User: The target is a CAP domain-containing protein from Diversisporales: MNKNLMLQLVNNERQKAGVKELVWDSRLEKVAQLQSEFMASCNSCTHASDSGNLGTRVEAQGFSWSGCAENVAEGYKDEESVVKGWLTSSGHKNNMLNPKYTHFGAGHQKGFWAQVYGSEL

The starting nanobody is: DVQLVESGGGLVQAGGSLRLSCAASGFTFSRHYTYWGRQAPGKGREWVSGIRKNGGSTYYASSVKGRFTISRDNAKNTLYLQMNNLKPEDTALYYCATDIDYIGGGLAMHRYWGQGTQVTVSS

Folding the sequences together gives this model.
Amino acid sequence: MNKNLMLQLVNNERQKAGVKELVWDSRLEKVAQLQSEFMASCNSCTHASDSGNLGTRVEAQGFSWSGCAENVAEGYKDEESVVKGWLTSSGHKNNMLNPKYTHFGAGHQKGFWAQVYGSEL
Amino acid sequence: DVQLVESGGGLVQAGGSLRLSCAASGFTFSRHYTYWGRQAPGKGREWVSGIRKNGGSTYYASSVKGRFTISRDNAKNTLYLQMNNLKPEDTALYYCATDIDYIGGGLAMHRYWGQGTQVTVSS
Repeated sequence: MNKNLMLQLVNNERQKAGVKELVWDSRLEKVAQLQSEFMASCNSCTHASDSGNLGTRVEAQGFSWSGCAENVAEGYKDEESVVKGWLTSSGHKNNMLNPKYTHFGAGHQKGFWAQVYGSEL
Repeated sequence: DVQLVESGGGLVQAGGSLRLSCAASGFTFSRHYTYWGRQAPGKGREWVSGIRKNGGSTYYASSVKGRFTISRDNAKNTLYLQMNNLKPEDTALYYCATDIDYIGGGLAMHRYWGQGTQVTVSS
């Protein structure tokens, strides 16, 4: 997965919506990559994890949060297609464009994609 | 609007007791687990105690285990913390909190907390 492209795609959409750009965060990247790996291991597109709920997974990487969000997807070939796919879903789009978030990371494993957003405590 | 309002703080001598209350509104209190945290002067926030939505399981930080008791009254939308054998190091702003998840295609979680109630333990 191309991190710079994923960040640019998300921040382009945030700029169009008049909301602040996100900064890439290696802690949220790890959360997203672990979730992509979990999804690939069980061949299921899900927010479920053997490592706890989203908040617990984010805190486990050292990110102290006041809010966090996760988008997941399966079967997209590249960064542009998965971002377009999320934009067609109001719940996923709301996560991408929420002005509360300041930090961002993403992951990919074998056709499973994850994004994680965060606002610090 | 989610609202959490703490009360019951004050000044107490070491070895004393206080009971904190947290009035909850703007969400279905009985369906969410809730917890107490504290922040001592010049320190970061510390988790103190938590309780599952049905009151069946309670959890405590090692520094307060055996001295503090968390409870809830779902009919009154109220969370409690009974603090016994208070020590000067328990001096802090105590706040109640809940984490609420939102599911609508994606997943989001938001942490809500009150403004807190001050507990000061004199030696």

Where do they meet?

Model: The nanobody's CDR3 loop runs along the target's S66–N71 strand, pairing backbone to backbone, and reaches the helices bearing L54, E59 and H92. Framework residues R45 and W113 rest against target L121. All structures and outcomes here are computed predictions rather than measurements. Numbering is sequential along each chain, not by an antibody scheme.

User: What do the CDR3 mutations G106R and A108V do together?

Model: They give a large predicted loss. Binder G106 lies close to target H47, E70 and N95, while A108 rests on target A69. The variant has no reliable pose. Arginine may not fit where glycine sits, but valine's effect cannot be separated.

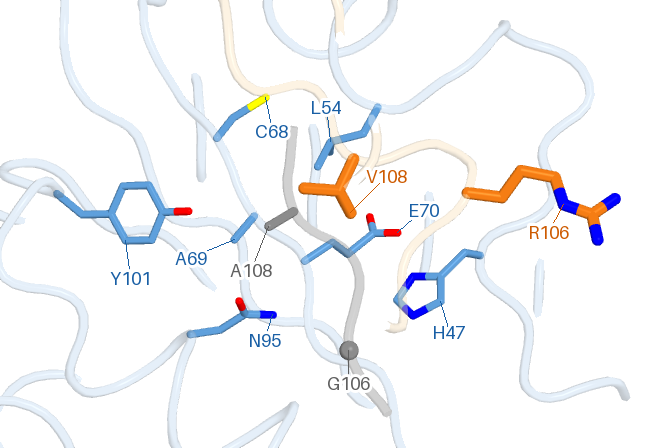
G106R and A108V are overlaid on the earlier pose, with old side chains gray, new ones orange, and target residues including H47, A69 and E70 blue. Throughout, dashed lines are the polar contacts of just the one model drawn; the text counts only contacts that most of the models share.

User: And A108W alone?

Model: It is predicted to be neutral, so the starting design remains the current lead. Tryptophan touches target A69 just as alanine does, suggesting that the ring finds room but little extra to grip.

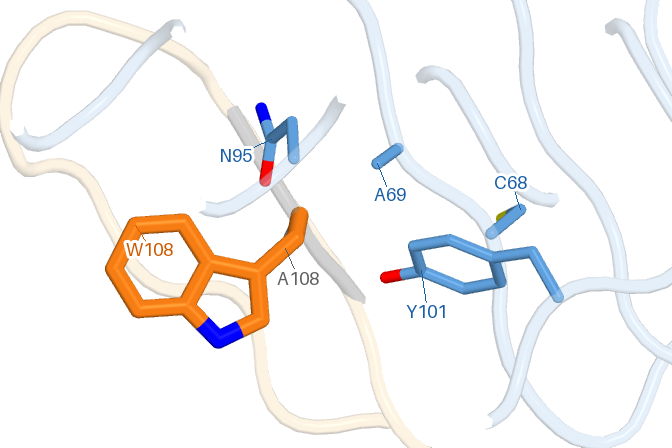
A108W appears beside target C68, A69, N95 and Y101.

User: What about R111N, near the end of CDR3?

Model: The modelled interaction gets much weaker. Binder R111 forms a salt bridge with target E59, lies against W65 and S66, and hydrogen-bonds to their backbones. Asparagine lacks both the charge and the reach, which may explain why the variant cannot be placed with confidence.

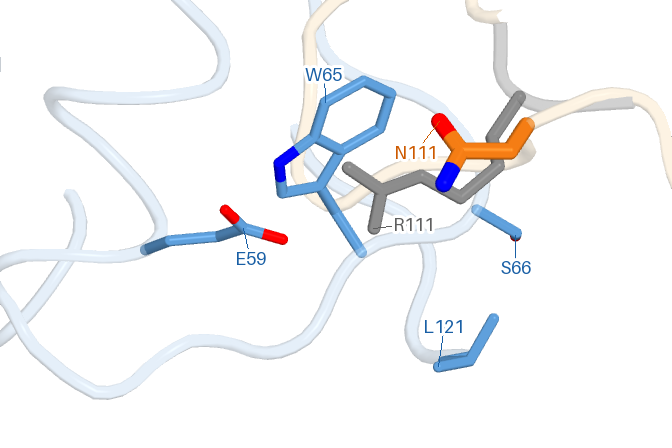
R111N is superimposed on the earlier pose near target E59, W65 and S66.

User: How does G106M with M109T fare?

Model: This variant is expected to be a far weaker binder, and its pose is uncertain. Binder M109 nestles among target N53, L54 and W65, with a backbone hydrogen bond to C68. Threonine offers less hydrophobic surface, and methionine at 106 may crowd the loop.

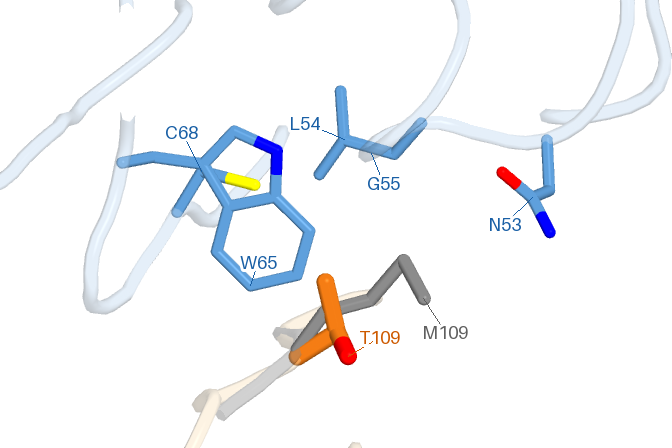
M109T is shown with target N53, L54, W65 and C68.

User: And G106I with M109Y?

Model: The predicted loss is again large, with no dependable pose. Isoleucine adds a branched side chain where glycine skims the target, and tyrosine puts a rigid ring where methionine can bend around target L54 and W65. Either could spoil the fit.

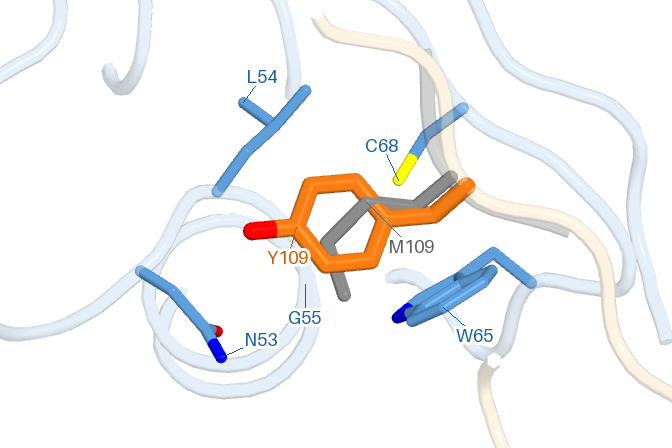
M109Y is drawn among target L54, G55, W65 and C68.

User: What happens with G105Q and G106Q?

Model: The nanobody is much less likely to bind, by the model. Binder G105 hydrogen-bonds through its backbone to target H92, but the variant's contacts are unresolved. Glycine permits turns that other residues make poorly, so the glutamines may distort this stretch.

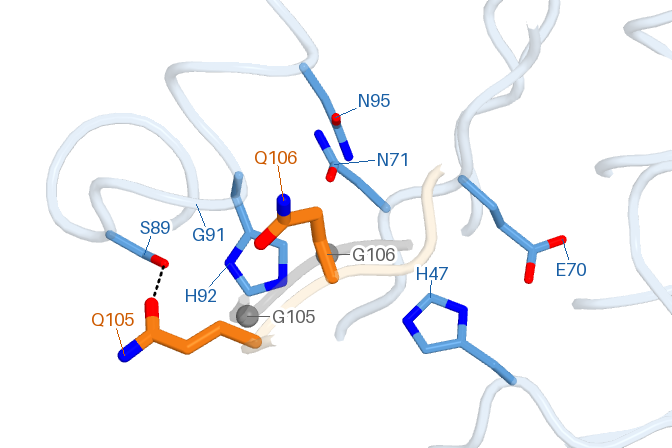
G105Q and G106Q appear near target H47, G91, H92 and N95.

User: What about G106Y with L107Q?

Model: The pair is predicted to be deleterious. Binder L107 sits against target H47 and L54, while its backbone bonds to E70 and N95. No trustworthy pose emerges afterward. Polar glutamine may suit that patch poorly, or tyrosine may be too bulky at 106.

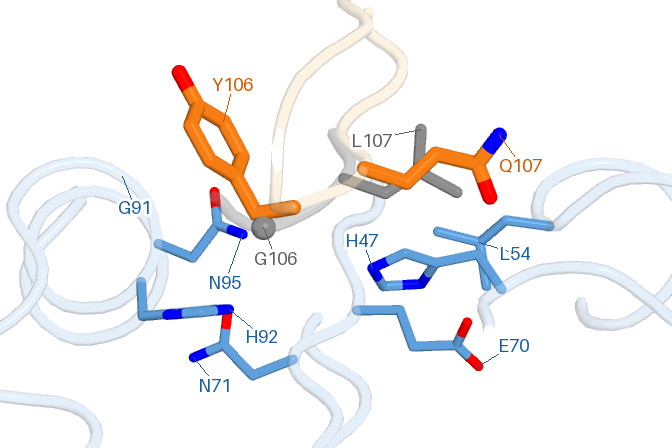
G106Y and L107Q are shown with target H47, L54, E70 and N95.

User: What does H110W do in CDR3?

Model: It brings a predicted gain and becomes the current lead. Histidine leans only on target K100, whereas tryptophan also covers S66, G67 and Y101. The broader ring seems to fill the space between strand and loop, outweighing the loss of binder A108's contact with target A69.

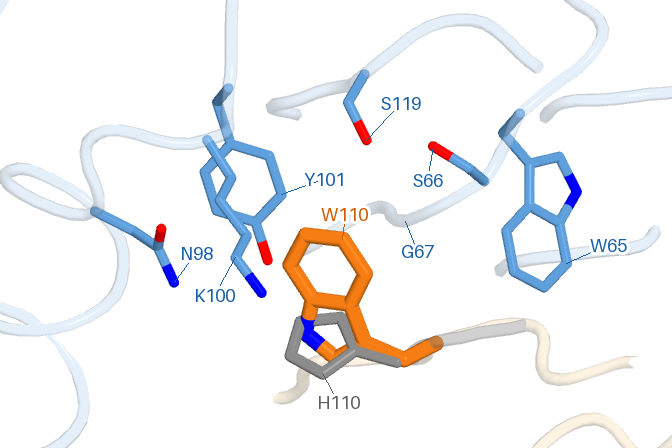
H110W is drawn beside target S66, G67, K100 and Y101.

User: And W110Y from there?

Model: The modelled interaction gets weaker, so W110 stays. Tyrosine keeps touching target G67 and K100 and adds hydrogen bonds to N98 and Y101, but gives up packing against S66 and Y101. Broad coverage appears to be worth more here than those polar contacts.

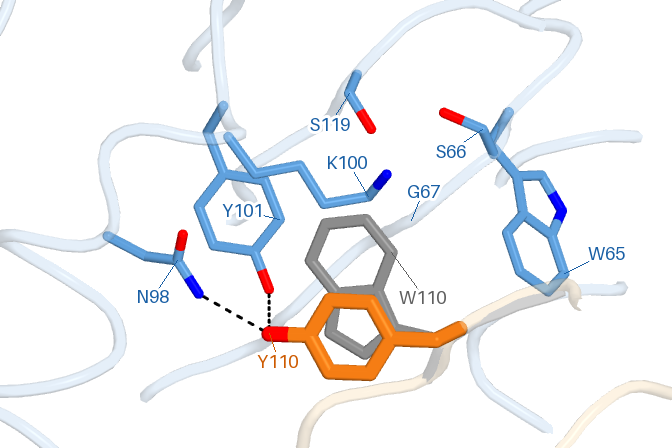
W110Y appears with target G67, N98, K100 and Y101.

User: How about G105Y with R111N?

Model: Together they are predicted to be strongly deleterious, leaving no clear pose. The arginine that pairs with target E59 is gone, as is the glycine beside target H92. R111N alone already gives a large predicted loss, so this says little about tyrosine at 105.

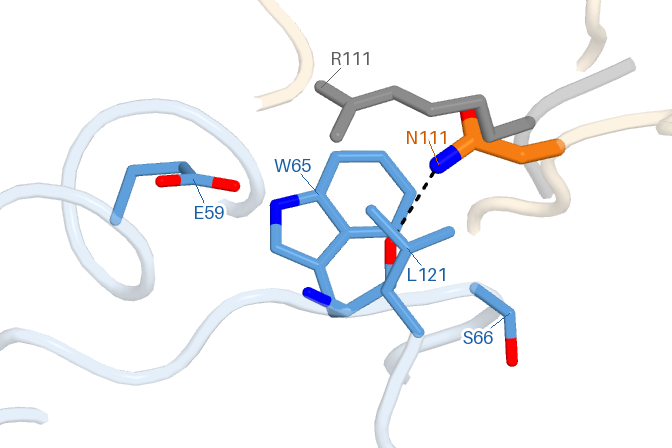
R111N is shown near target E59, W65, S66 and L121.

User: What comes of L107Y with A108M?

Model: A much weaker binder is expected, with uncertain placement. Binder A108 only grazes the target around A69 in the current lead, and it tolerates tryptophan in the starting design. Suspicion therefore falls on tyrosine replacing leucine against target H47 and L54, though neither mutation is isolated.

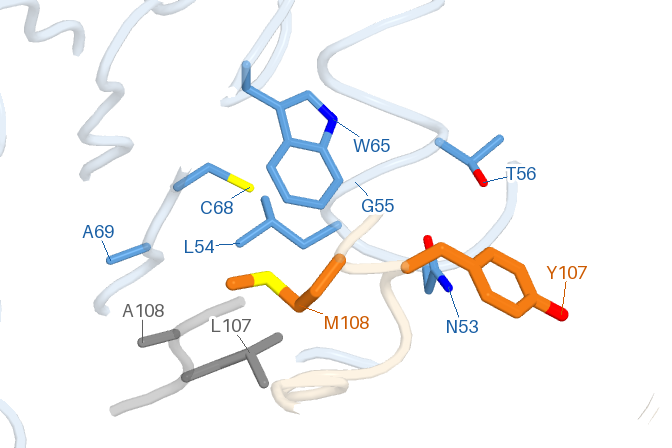
L107Y and A108M are laid onto the earlier pose near target L54, W65, C68 and A69.

User: What about D99E and D101E, early in CDR3?

Model: The pair is predicted to be beneficial, and both join W110 in the current lead. Binder residue 99 touches target W65 before and after, and binder residue 101 has no persistent contact either way. Binder A108 regains its contact with target A69. The longer acids might adjust the loop's shape, but the contacts do not clearly explain the gain.

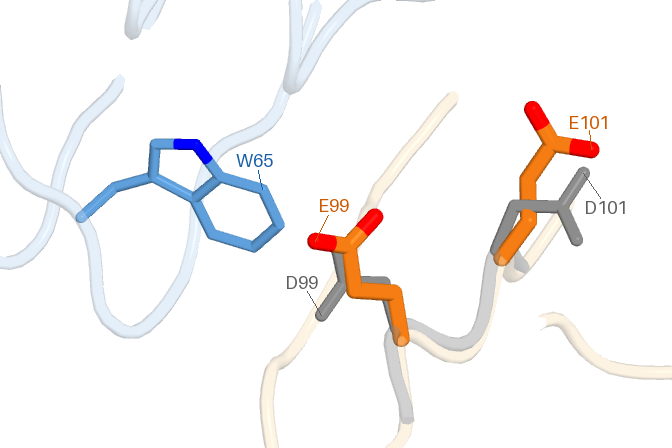
D99E and D101E are drawn with target W65.

User: And E99N with R111V?

Model: By the model, this variant is far less likely to bind, and it has no settled pose. Both original residues lie against target W65, and valine cannot replace arginine's salt bridge to target E59. That fits the R111N result, although E99N may contribute.

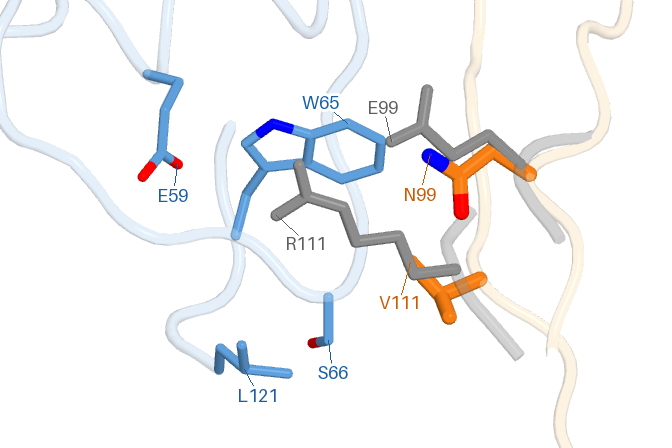
E99N and R111V appear beside target E59, W65 and S66.

User: What about F29I, in CDR1, with M109I?

Model: The modelled interaction gets stronger, making this the current lead. Binder residue 29 has no lasting target contact in either form. Isoleucine at 109 leaves target N53 and L54, keeps W65, and now presses against C68 while retaining the backbone bond there. Binder W110 also gains a hydrogen bond to target Y101. Isoleucine favors extended backbones and may steady the strand pairing, but the credit cannot be divided between the mutations.

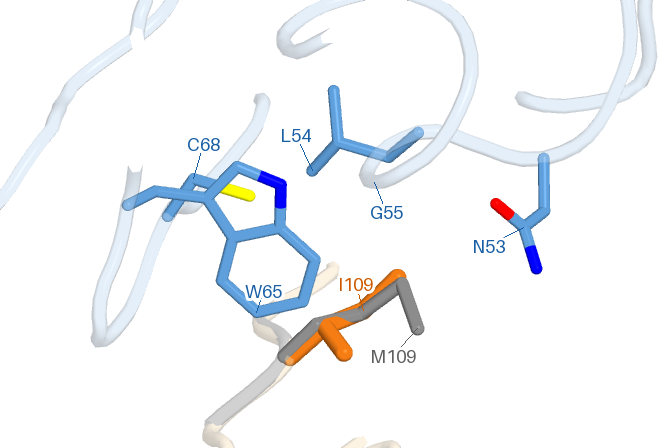
M109I is shown among target N53, L54, W65 and C68.

User: How do E101I and G106E fare?

Model: They produce a large predicted loss. Binder residue 101 loses a faint contact with target N53. Glutamate at 106 lies against target G91, H92 and N95, but lacks the backbone bond to H92 that glycine makes in the current lead. Binder G104 loses its bond to target G91, while binder G105 gains one to target H47. The added side chain seems to push the turn out of position.

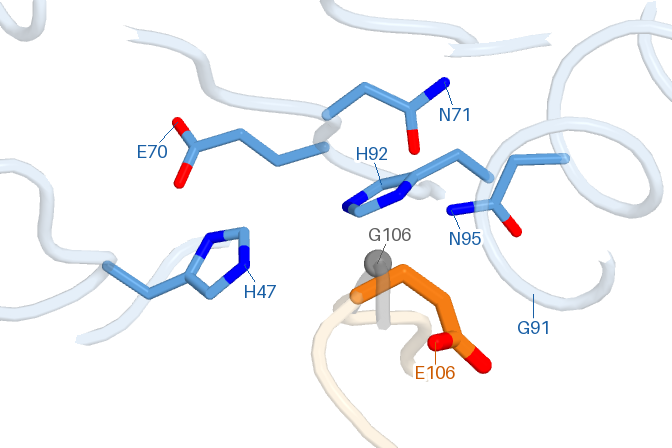
G106E is drawn with target H47, G91, H92 and N95.

User: And L107H with A108M?

Model: This is expected to be a much weaker binder. Histidine retains leucine's contacts with target H47, L54, E70 and N95, and methionine still meets A69. However, binder G104 loses its backbone bond to target G91. That hints at a shifted loop, though it hardly explains so large an effect.

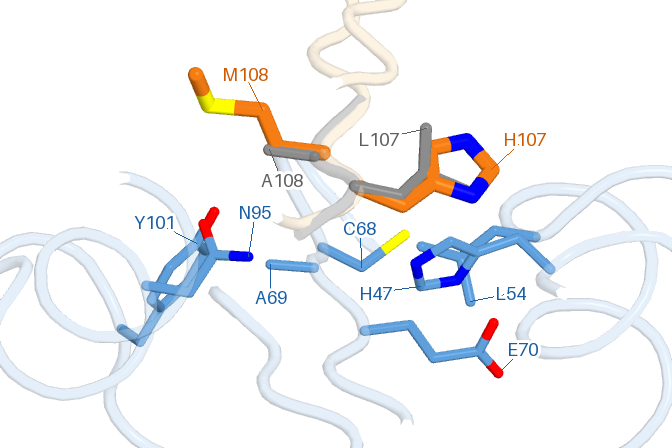
L107H and A108M appear near target H47, L54, A69 and E70.

User: What if L107H comes with E101S instead?

Model: That is predicted to be deleterious too. Serine loses glutamate's light touch on target N53. Histidine keeps target H47 and E70 but loses the packing with L54 and the bond to N95. A polar ring may fit this patch less well than leucine.

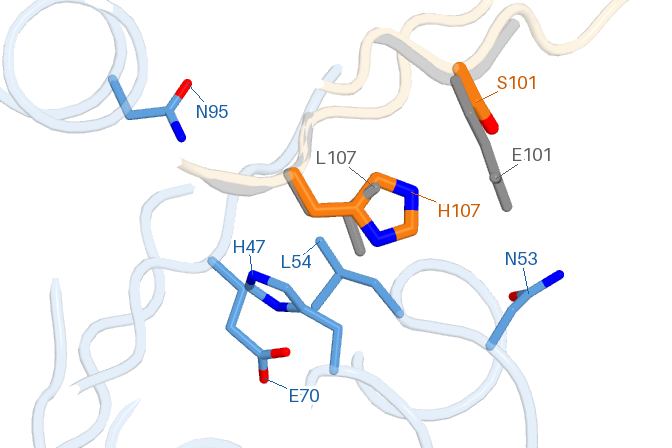
E101S and L107H are shown with target H47, N53, L54 and N95.

User: What about G104H with L107K?

Model: The modelled interaction weakens. Histidine at 104 preserves the backbone bond to target G91. Lysine keeps the contacts with target H47, E70 and N95 but lets go of L54, plausibly because a charged tip makes a poor partner for leucine. A cost from G104H remains possible.

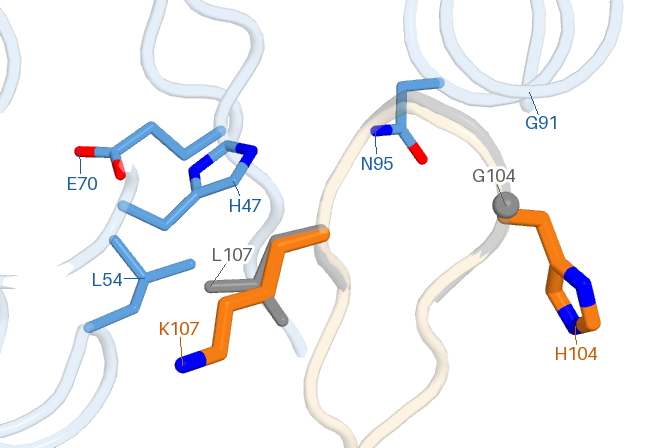
G104H and L107K are drawn near target H47, L54, E70 and G91.

User: Which design comes out best overall?

Model: The one carrying F29I, D99E, D101E, M109I and H110W. It is expected to be a far stronger binder than the start, with moderate confidence in its predicted interface. Its sequence is: DVQLVESGGGLVQAGGSLRLSCAASGFTISRHYTYWGRQAPGKGREWVSGIRKNGGSTYYASSVKGRFTISRDNAKNTLYLQMNNLKPEDTALYYCATEIEYIGGGLAIWRYWGQGTQVTVSS

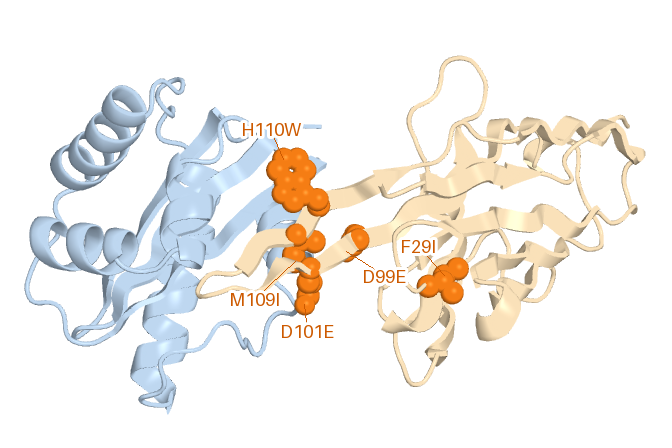
The whole complex shows the target in pale blue and the binder in pale orange, with side chains that differ from the start as orange spheres.

User: So what does this target want from a binder?

Model: The predictions favor a CDR3 whose backbone at 107, 109 and 111 pairs with target E70, C68 and S66. Along that stretch, they favor leucine at 107 against target H47 and L54, a hydrophobic residue such as isoleucine at 109 against target W65 and C68, broad tryptophan at 110 beside target K100 and Y101, and arginine at 111 to reach target E59. Binder E99 and W113 flank these, touching target W65 and L121 respectively.

The binder's glycines at 104–106 supply backbone bonds to target G91 and H92. Every variant replacing one of them or L107 gives a predicted loss, although each carries a second mutation. The predictions therefore argue against adding side chains in that turn, putting polar or aromatic residues at 107, shrinking the ring at 110, or using a short, uncharged residue at 111. Extra bulk at 108 offers no predicted benefit.